# Mutating a minibinder against ClpS

The target was the ATP-dependent Clp protease adapter protein ClpS from Actinomycetota.

Target sequence: MKAHKETSAGVVMSSPMATPELDEAIEVDVATSENLPWMCIVWDDPVNLMSYVSYVFQTVLGYDKKRANELMMQVHTEGKAAVSSGERDKVEADVKKLQVAGLWATMQQAG

Starting binder sequence: MSDEDYRAMSLEELEEYVSRMRTAYGLYKAYLEMVEADLKEMKAAGDPDYLSDKADAEHLRRELDGFGRELKRVEKIRDEKRAAQQ

Predicted complex (target, then binder):
Amino acid sequence: MKAHKETSAGVVMSSPMATPELDEAIEVDVATSENLPWMCIVWDDPVNLMSYVSYVFQTVLGYDKKRANELMMQVHTEGKAAVSSGERDKVEADVKKLQVAGLWATMQQAG
Amino acid sequence: MSDEDYRAMSLEELEEYVSRMRTAYGLYKAYLEMVEADLKEMKAAGDPDYLSDKADAEHLRRELDGFGRELKRVEKIRDEKRAAQQ
């Protein structure tokens, strides 16, 4: 069964809980999921025309034709591509817009 | 996918796949119609990008025609499997 969507913290780490009385090395876990950027992943879907995928990348994500075609070819040849990244809310909006346009898009935290 | 790949799918999987293809086909026809309408306006206005955009639209039309042929192949295989199962 093909995964149709995957919201993944990737590796949502269990971090040690900070203790409130220990002063206080608040342990900043550099690898915590809270600090890493999110990625919008588009997956190859046989029902999507390559020209249409490129058009969506241009109109929804704002890429020029050359970059949109590069990303579209990566989806086609490698099965997926990370097409945007950033803060969770931004990437979530990108995923929703791509899904509305009919593409197989998911989000995943880097790391 | 080959005909062999489609025939290996269950009827339920084929029905879902055909449904997805038909929905996409309608979307792509509407998209091409929009592109062709834009081309008419560009031609009338003397837009310098007209010939380039026309070539892109011709490529899109070829992709859509191929998609339509593939859809008919999958529908035929689905119909054969449906008949075999009553």
């Amino acid at each position: 069964m093909k995964a149709h969507k995957e919201t993944s913290a990737g590796v949502v780490m269990s971090s040690p809980m900070a203790t409130p009385e220990l002063d206080e090395a608040i342990e900043v876990d550099v690898a915590t999921s809270e600090n890493l950027p999110w990625m919008c992943i588009v997956w190859d879907d046989p029902v999507n025309l390559m020209s249409y995928v490129s058009y969506v990348f241009q109109t929804v994500l704002g890429y020029d034709k050359k970059r949109a075609n590069e990303l579209m070819m990566q989806v086609h040849t490698e099965g997926k591509a990370a097409v945007s990244s950033g803060e969770r809310d931004k990437v979530e909006a990108d995923v929703k817009k791509l899904q509305v346009a009919g593409l197989w898009a998911t989000m995943q935290q880097a790391g | 996918m080959s005909d062999e790949d489609y025939r290996a799918m269950s009827l339920e999987e084929l029905e879902e796949y055909v449904s997805r293809m038909r929905t996409a086909y309608g979307l792509y026809k509407a998209y091409l119609e929009m592109v062709e309408a834009d081309l008419k306006e560009m031609k009338a206005a003397g837009d310098p990008d007209y010939l380039s955009d026309k070539a892109d639209a011709e490529h899109l039309r070829r992709e859509l025609d191929g998609f339509g042929r593939e859809l008919k192949r999958v529908e035929k295989i689905r119909d054969e499997k449906r008949a075999a199962q009553q």

All structures and outcomes described here were predicted rather than measured, and real binding may differ.

## A24S

The first candidate put serine in place of A24, a residue on binder helix 2 that grazed target V47. Given this mutation, the binder was predicted to bind worse than the starting design. The serine packed against V47 and hydrogen-bonded to its backbone, while binder Y28 gained a bond to the backbone of target N48. These additions may not have repaid the cost of stripping water from a hydroxyl.

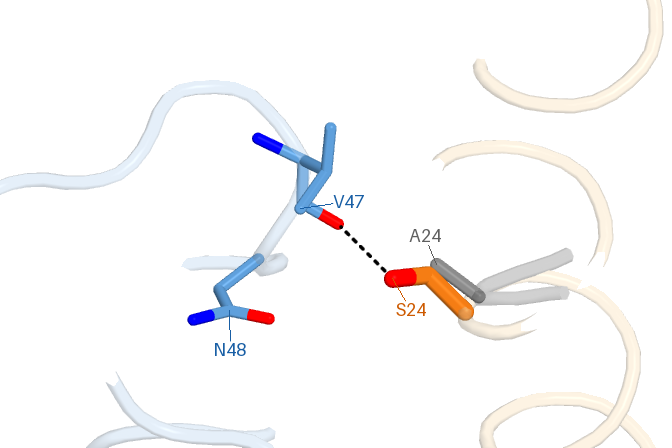
Binder mutation A24S, with the old side chain in gray, the new one in orange, and target V47 and N48 in blue. Each close-up shows one of several predicted models, with close polar atoms joined by dashes; the text goes by what most predictions agree on, which may be fewer bonds.

## H59Q

H59, on binder helix 3, made only slight contact with target S51. The predicted affinity with H59Q was essentially unaltered, and the starting design was retained. Glutamine was just as marginal a neighbor of S51, suggesting that neither side chain contributed much.

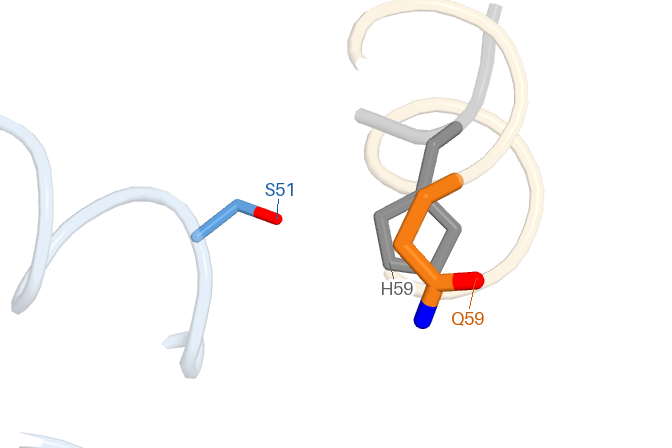
H59Q beside target S51.

## A24S/L60F

This candidate paired A24S, next to target V47, with a mutation of helix 3 residue L60, which brushed target L49 and S51. The pair impaired predicted binding and was dropped. F60 lay against target L49, S51 and Y52, whereas S24 hardly reached V47. Since serine had been unfavorable alone, the loss could not be pinned on phenylalanine.

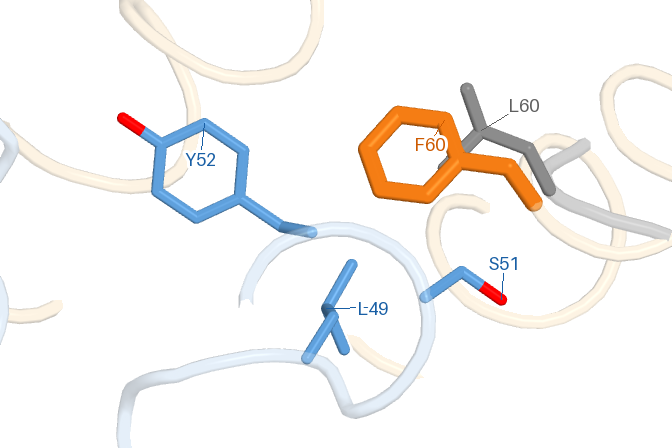
L60F with target L49, S51 and Y52.

## Y17V/D56Q

Binder Y17, on helix 2, rested on target V47, and D56, on helix 3, formed a salt bridge with target K65. Predicted affinity for Y17V/D56Q fell sharply, and the binder could not be placed reliably. Shrinking the aromatic side chain, removing the charge, or both may have been responsible.

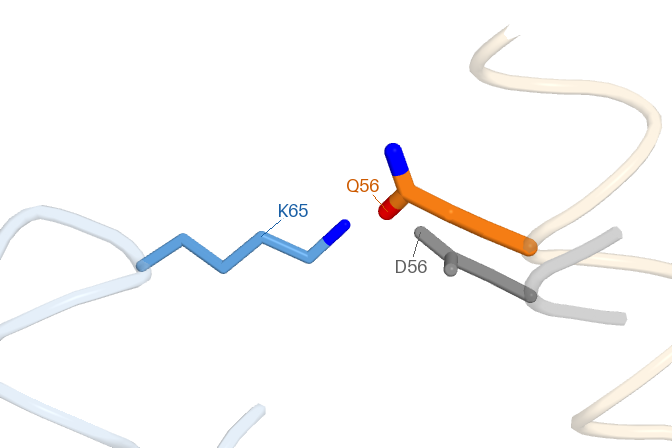
D56Q near target K65.

## L64V

L64, on binder helix 3, lay at the limit of contact with target L49. The L64V complex was predicted to be tighter, and this candidate became the running best. Valine touched L49 just as lightly, so the contacts did not explain the gain.

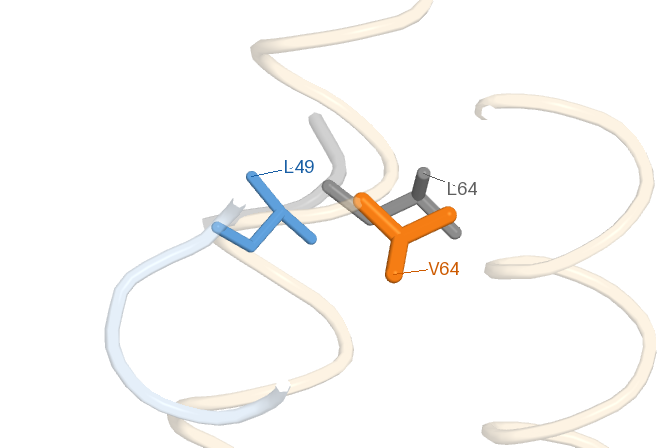
L64V beside target L49.

## M21R

On helix 2, binder M21 made glancing contact with target V47. M21R was expected to weaken the complex. Arginine only skimmed target P46 and V47, possibly leaving its charge near a nonpolar patch without a partner.

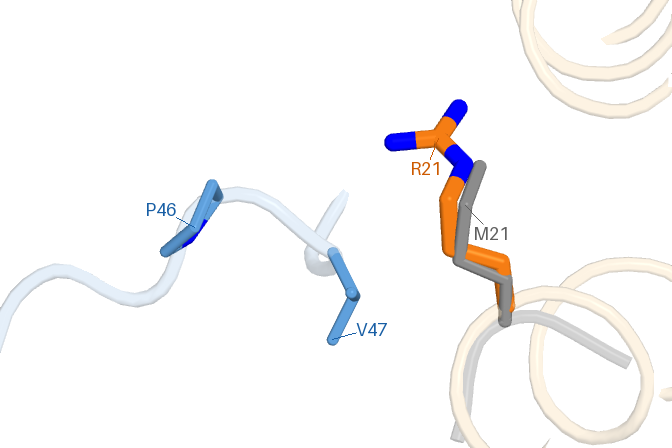
M21R with target P46 and V47.

## Y28R

Binder Y28, on helix 2, hydrogen-bonded to target N48 and the backbone of V47 and L49, and packed against N48, L49 and Y52. With Y28R, the binder was predicted to bind far worse. No dependable binding geometry emerged. A flexible, charged side chain was probably a poor match for this uncharged stretch of the target.

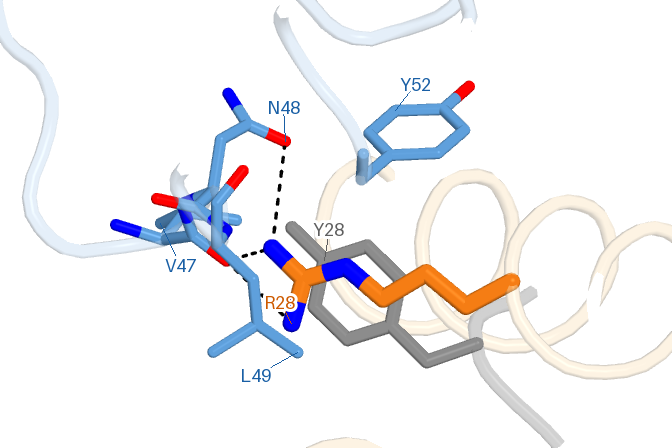
Y28R with target V47, N48, L49 and Y52.

## M21V/M34V

Two methionines on binder helix 2 became valines: M21, which grazed target V47, and M34, which leaned on target Y55. Predicted affinity was severely compromised. Neither valine held a steady target contact, and packing was also lost between binder L27 and target Y52 and between binder F67 and target L49. Short, β-branched valines may have lacked reach or unsettled the helix, though their separate effects were unknown.

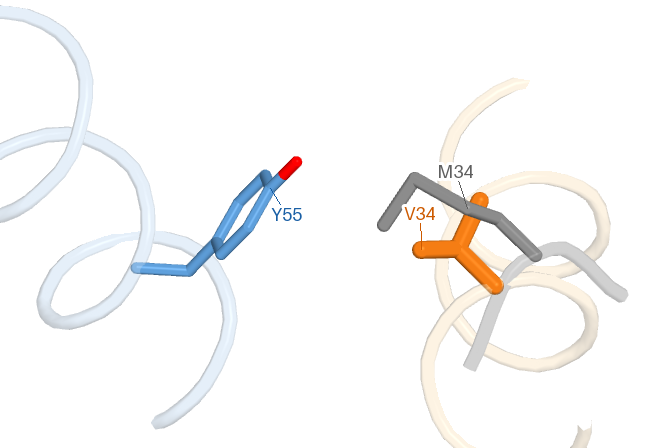
M34V near target Y55.

## L27Y

Binder L27, on helix 2, sat against target Y52. Replacing it with tyrosine impaired modelled binding. The new ring only brushed target Y52, V100, A101 and G102, apparently exchanging a snug contact for a loose fit.

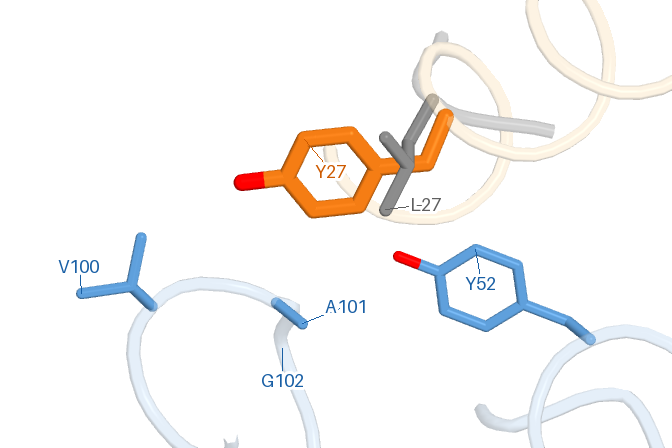
L27Y with target Y52, V100, A101 and G102.

## Y31M/L60F

Binder Y31, on helix 2, packed against target Y52 and Y55, while L60 lightly touched target L49 and S51. Predicted affinity for Y31M/L60F went up, and both mutations joined L64V in the running best.

M31 kept both tyrosine contacts and reached target V56, and F60 lay against target S51, Y52 and Y55. Binder V35 now met target Y55, and binder S52 hydrogen-bonded to target K65, although binder Y28 lost its bond and packing with target N48. Flexible methionine may have made room for the phenyl ring, but neither mutation was tested alone.

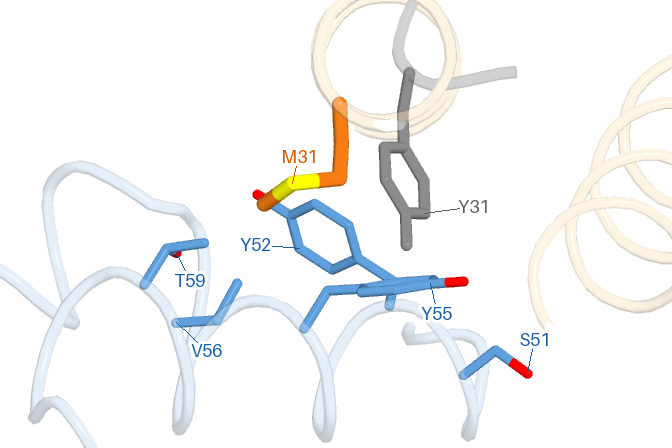
Y31M with target S51, Y52, Y55, V56 and T59.

## Y28Q

Binder Y28 still hydrogen-bonded to the backbone of target V47 and L49 and rested on L49 and Y52. The Y28Q complex was computed to be tighter than that of the running best, and the mutation was carried forward. Glutamine preserved the L49 backbone bond and the packing on L49 and Y52. Binder A24 settled onto target V47, while binder L27 drew away from target Y52. Removing tyrosine may have let the helix sit more comfortably against the target loop.

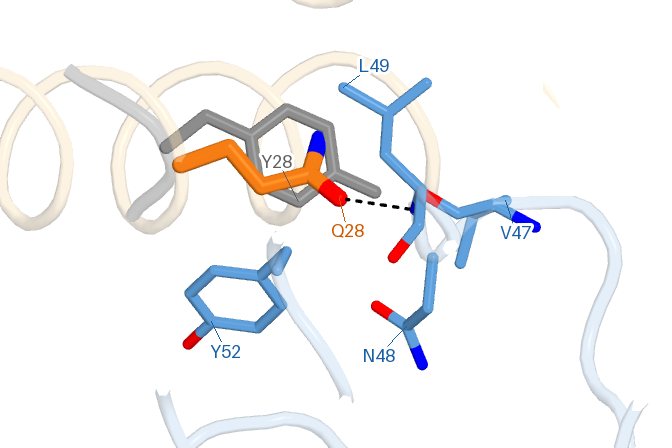
Y28Q with target V47, N48, L49 and Y52.

## L27Q/D53H

Binder L27 now only skimmed target Y52, V100, A101 and G102, and D53, on helix 3, formed a salt bridge with target K65. L27Q/D53H was expected to leave binding about unchanged and was not kept. Q27 hydrogen-bonded to the backbone of target V100, while H53 had no lasting target contact. The gain and loss may have cancelled, or both may have been minor.

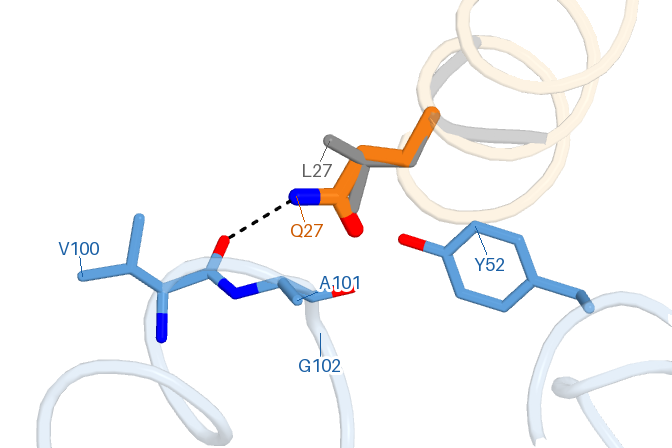
L27Q with target Y52, V100, A101 and G102.

## Q28R/E63R

Binder Q28 bonded to the backbone of target L49 and contacted L49 and Y52. E63, on helix 3, also packed against L49 and hydrogen-bonded to target S51. Given arginine at both positions, the binder was predicted to bind far worse, and its placement became uncertain. This echoed Y28R, although the charge reversal at position 63 could also have contributed.

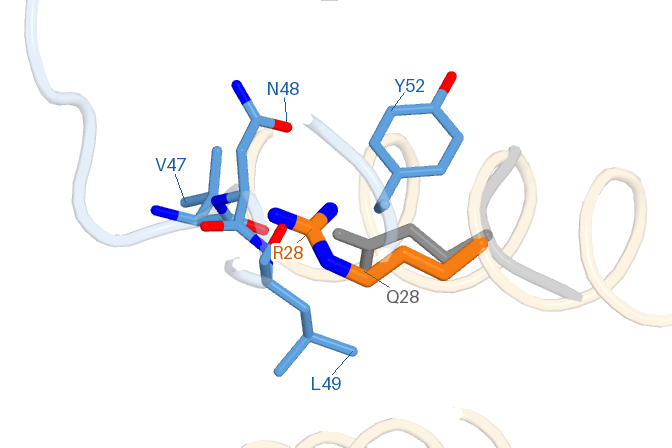
Q28R, with the variant laid onto the earlier design's pose, beside target V47, N48, L49 and Y52.

## Q28F

Q28F removed the amide that bonded to the backbone of target L49. Predicted affinity was essentially unaltered, and glutamine stayed. Phenylalanine covered target N48, L49 and Y52, and binder L27 regained its packing on Y52, so nonpolar contact seemed able to replace the hydrogen bond. Tyrosine's earlier disadvantage may therefore have come from its hydroxyl more than its ring.

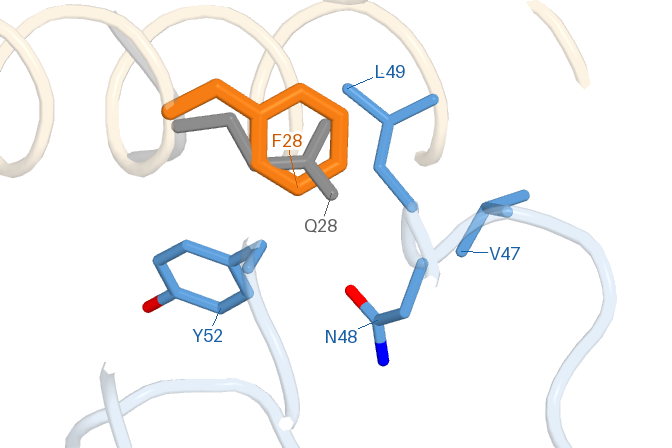
Q28F with target V47, N48, L49 and Y52.

## Q28M/F60Y

This candidate changed binder Q28, which lay on target L49 and Y52, and F60, which lay on target S51, Y52 and Y55. The pair hardly moved predicted binding and was set aside. M28 packed against target N48, L49 and Y52, and Y60 kept the partners of phenylalanine, with no evident use for its hydroxyl. Binder L27 regained target Y52, but binder F67 lost target V47.

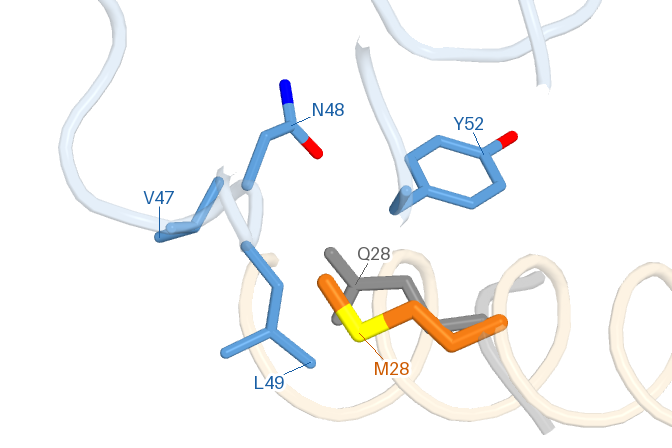
Q28M from the double mutant, with target V47, N48, L49 and Y52.

## Q28M

Methionine alone next replaced binder Q28 and its bond to the target L49 backbone. Predicted affinity stayed about the same, leaving the running best in place. M28 again contacted target N48, L49 and Y52, and binder M31 reached target T59. The similar outcomes with and without F60Y suggested that position 60 accepted either ring.

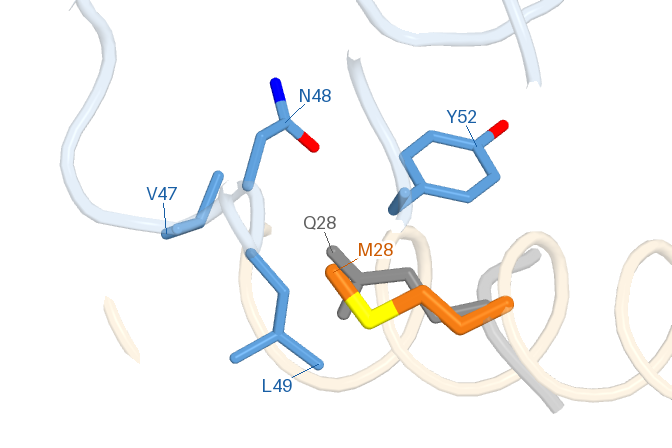
Q28M with target V47, N48, L49 and Y52.

## Y17W

Binder Y17, resting on target V47, was enlarged to tryptophan. The modelled complex was about as tight as that of the running best, and the mutation was not adopted. W17 kept V47 and extended to target P46, but the extra coverage apparently added little.

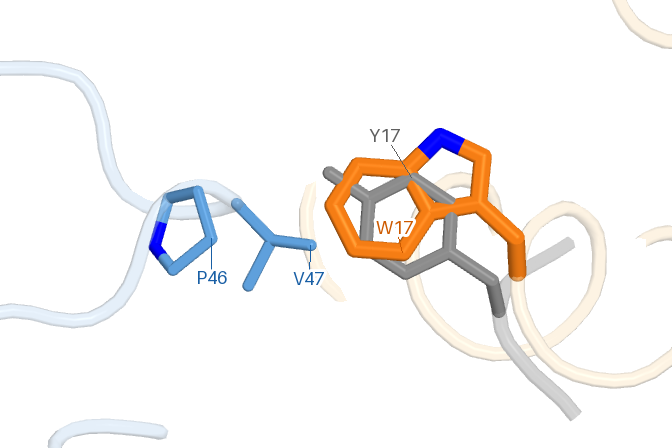
Y17W beside target P46 and V47.

## A24I/F67I

Binder A24 packed against target V47, and F67, on helix 3, against both V47 and L49. A24I/F67I was expected to weaken the complex. I24 still met V47, but I67 held only L49. New contacts of binder M31 with target T59 and binder F60 with target L49 did not compensate. Crowding at position 24 and lost reach at position 67 were both plausible causes.

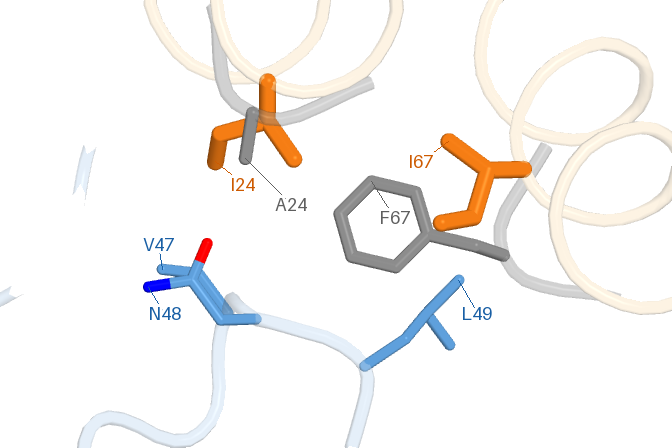
A24I/F67I with target V47, N48 and L49.

## D56W

Binder D56 formed a salt bridge with target K65. With tryptophan there, the binder was predicted to bind worse. W56 lay against target S51 and Y55, but the salt bridge disappeared, as did the bond from binder S52 to K65. Binder F60 also lost target Y55, and binder M31 lost target V56. The bulky ring seemed to gain its contacts at its neighbors' expense.

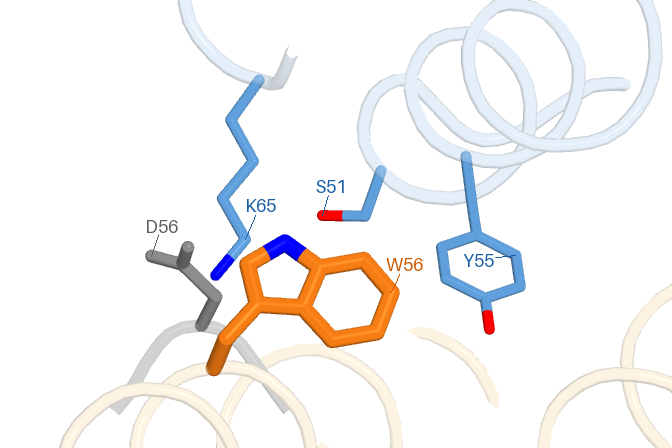
D56W with target S51, Y55 and K65.

## Y28Q/Y31M/L60F/L64V

The best design overall carried these four mutations. It was predicted to bind far better than the starting design, with a confidently modelled interface.

Final binder sequence: MSDEDYRAMSLEELEEYVSRMRTAYGLQKAMLEMVEADLKEMKAAGDPDYLSDKADAEHFRREVDGFGRELKRVEKIRDEKRAAQQ

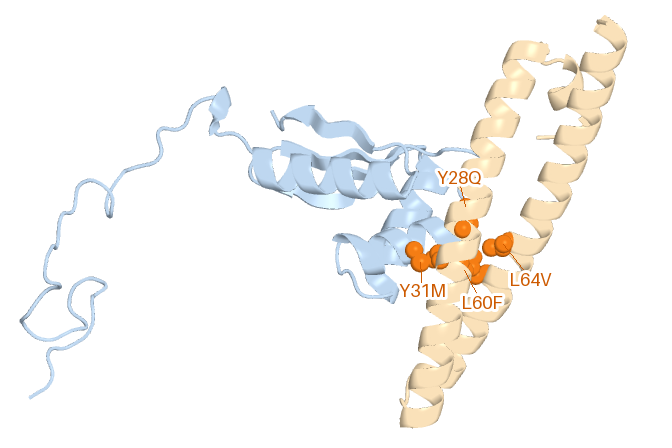
The final complex, with the target in pale blue, the binder in pale orange and the mutated side chains as orange spheres.

## What the predictions favored

Around V47 and L49 in the target loop, the predictions favored a largely nonpolar binder surface: tyrosine or tryptophan at position 17, a small alanine at 24 and phenylalanine at 67. Position 28 accepted glutamine, methionine or phenylalanine about equally, so either backbone hydrogen bonding or packing appeared to serve. Valine was preferred to leucine at 64, for no clear reason. Against the target helix bearing Y52 and Y55, the favored combination was a flexible M31 with an aromatic residue at 60, supported by binder V35.

Polar contacts completed the interface. Binder R20 paired with target D45, binder E63 bonded to target S51, and binder S52, D53 and D56 gathered around target K65. Both candidates that removed the acid at 56 fared worse, whereas the one that removed it at 53 did not.

The predictions argued against arginine at binder position 21 or 28, serine at 24, tyrosine at 27 and tryptophan at 56, and against shortening M21 and M34 together. Added contacts did not reliably help, especially where existing packing or charge pairing was lost in exchange.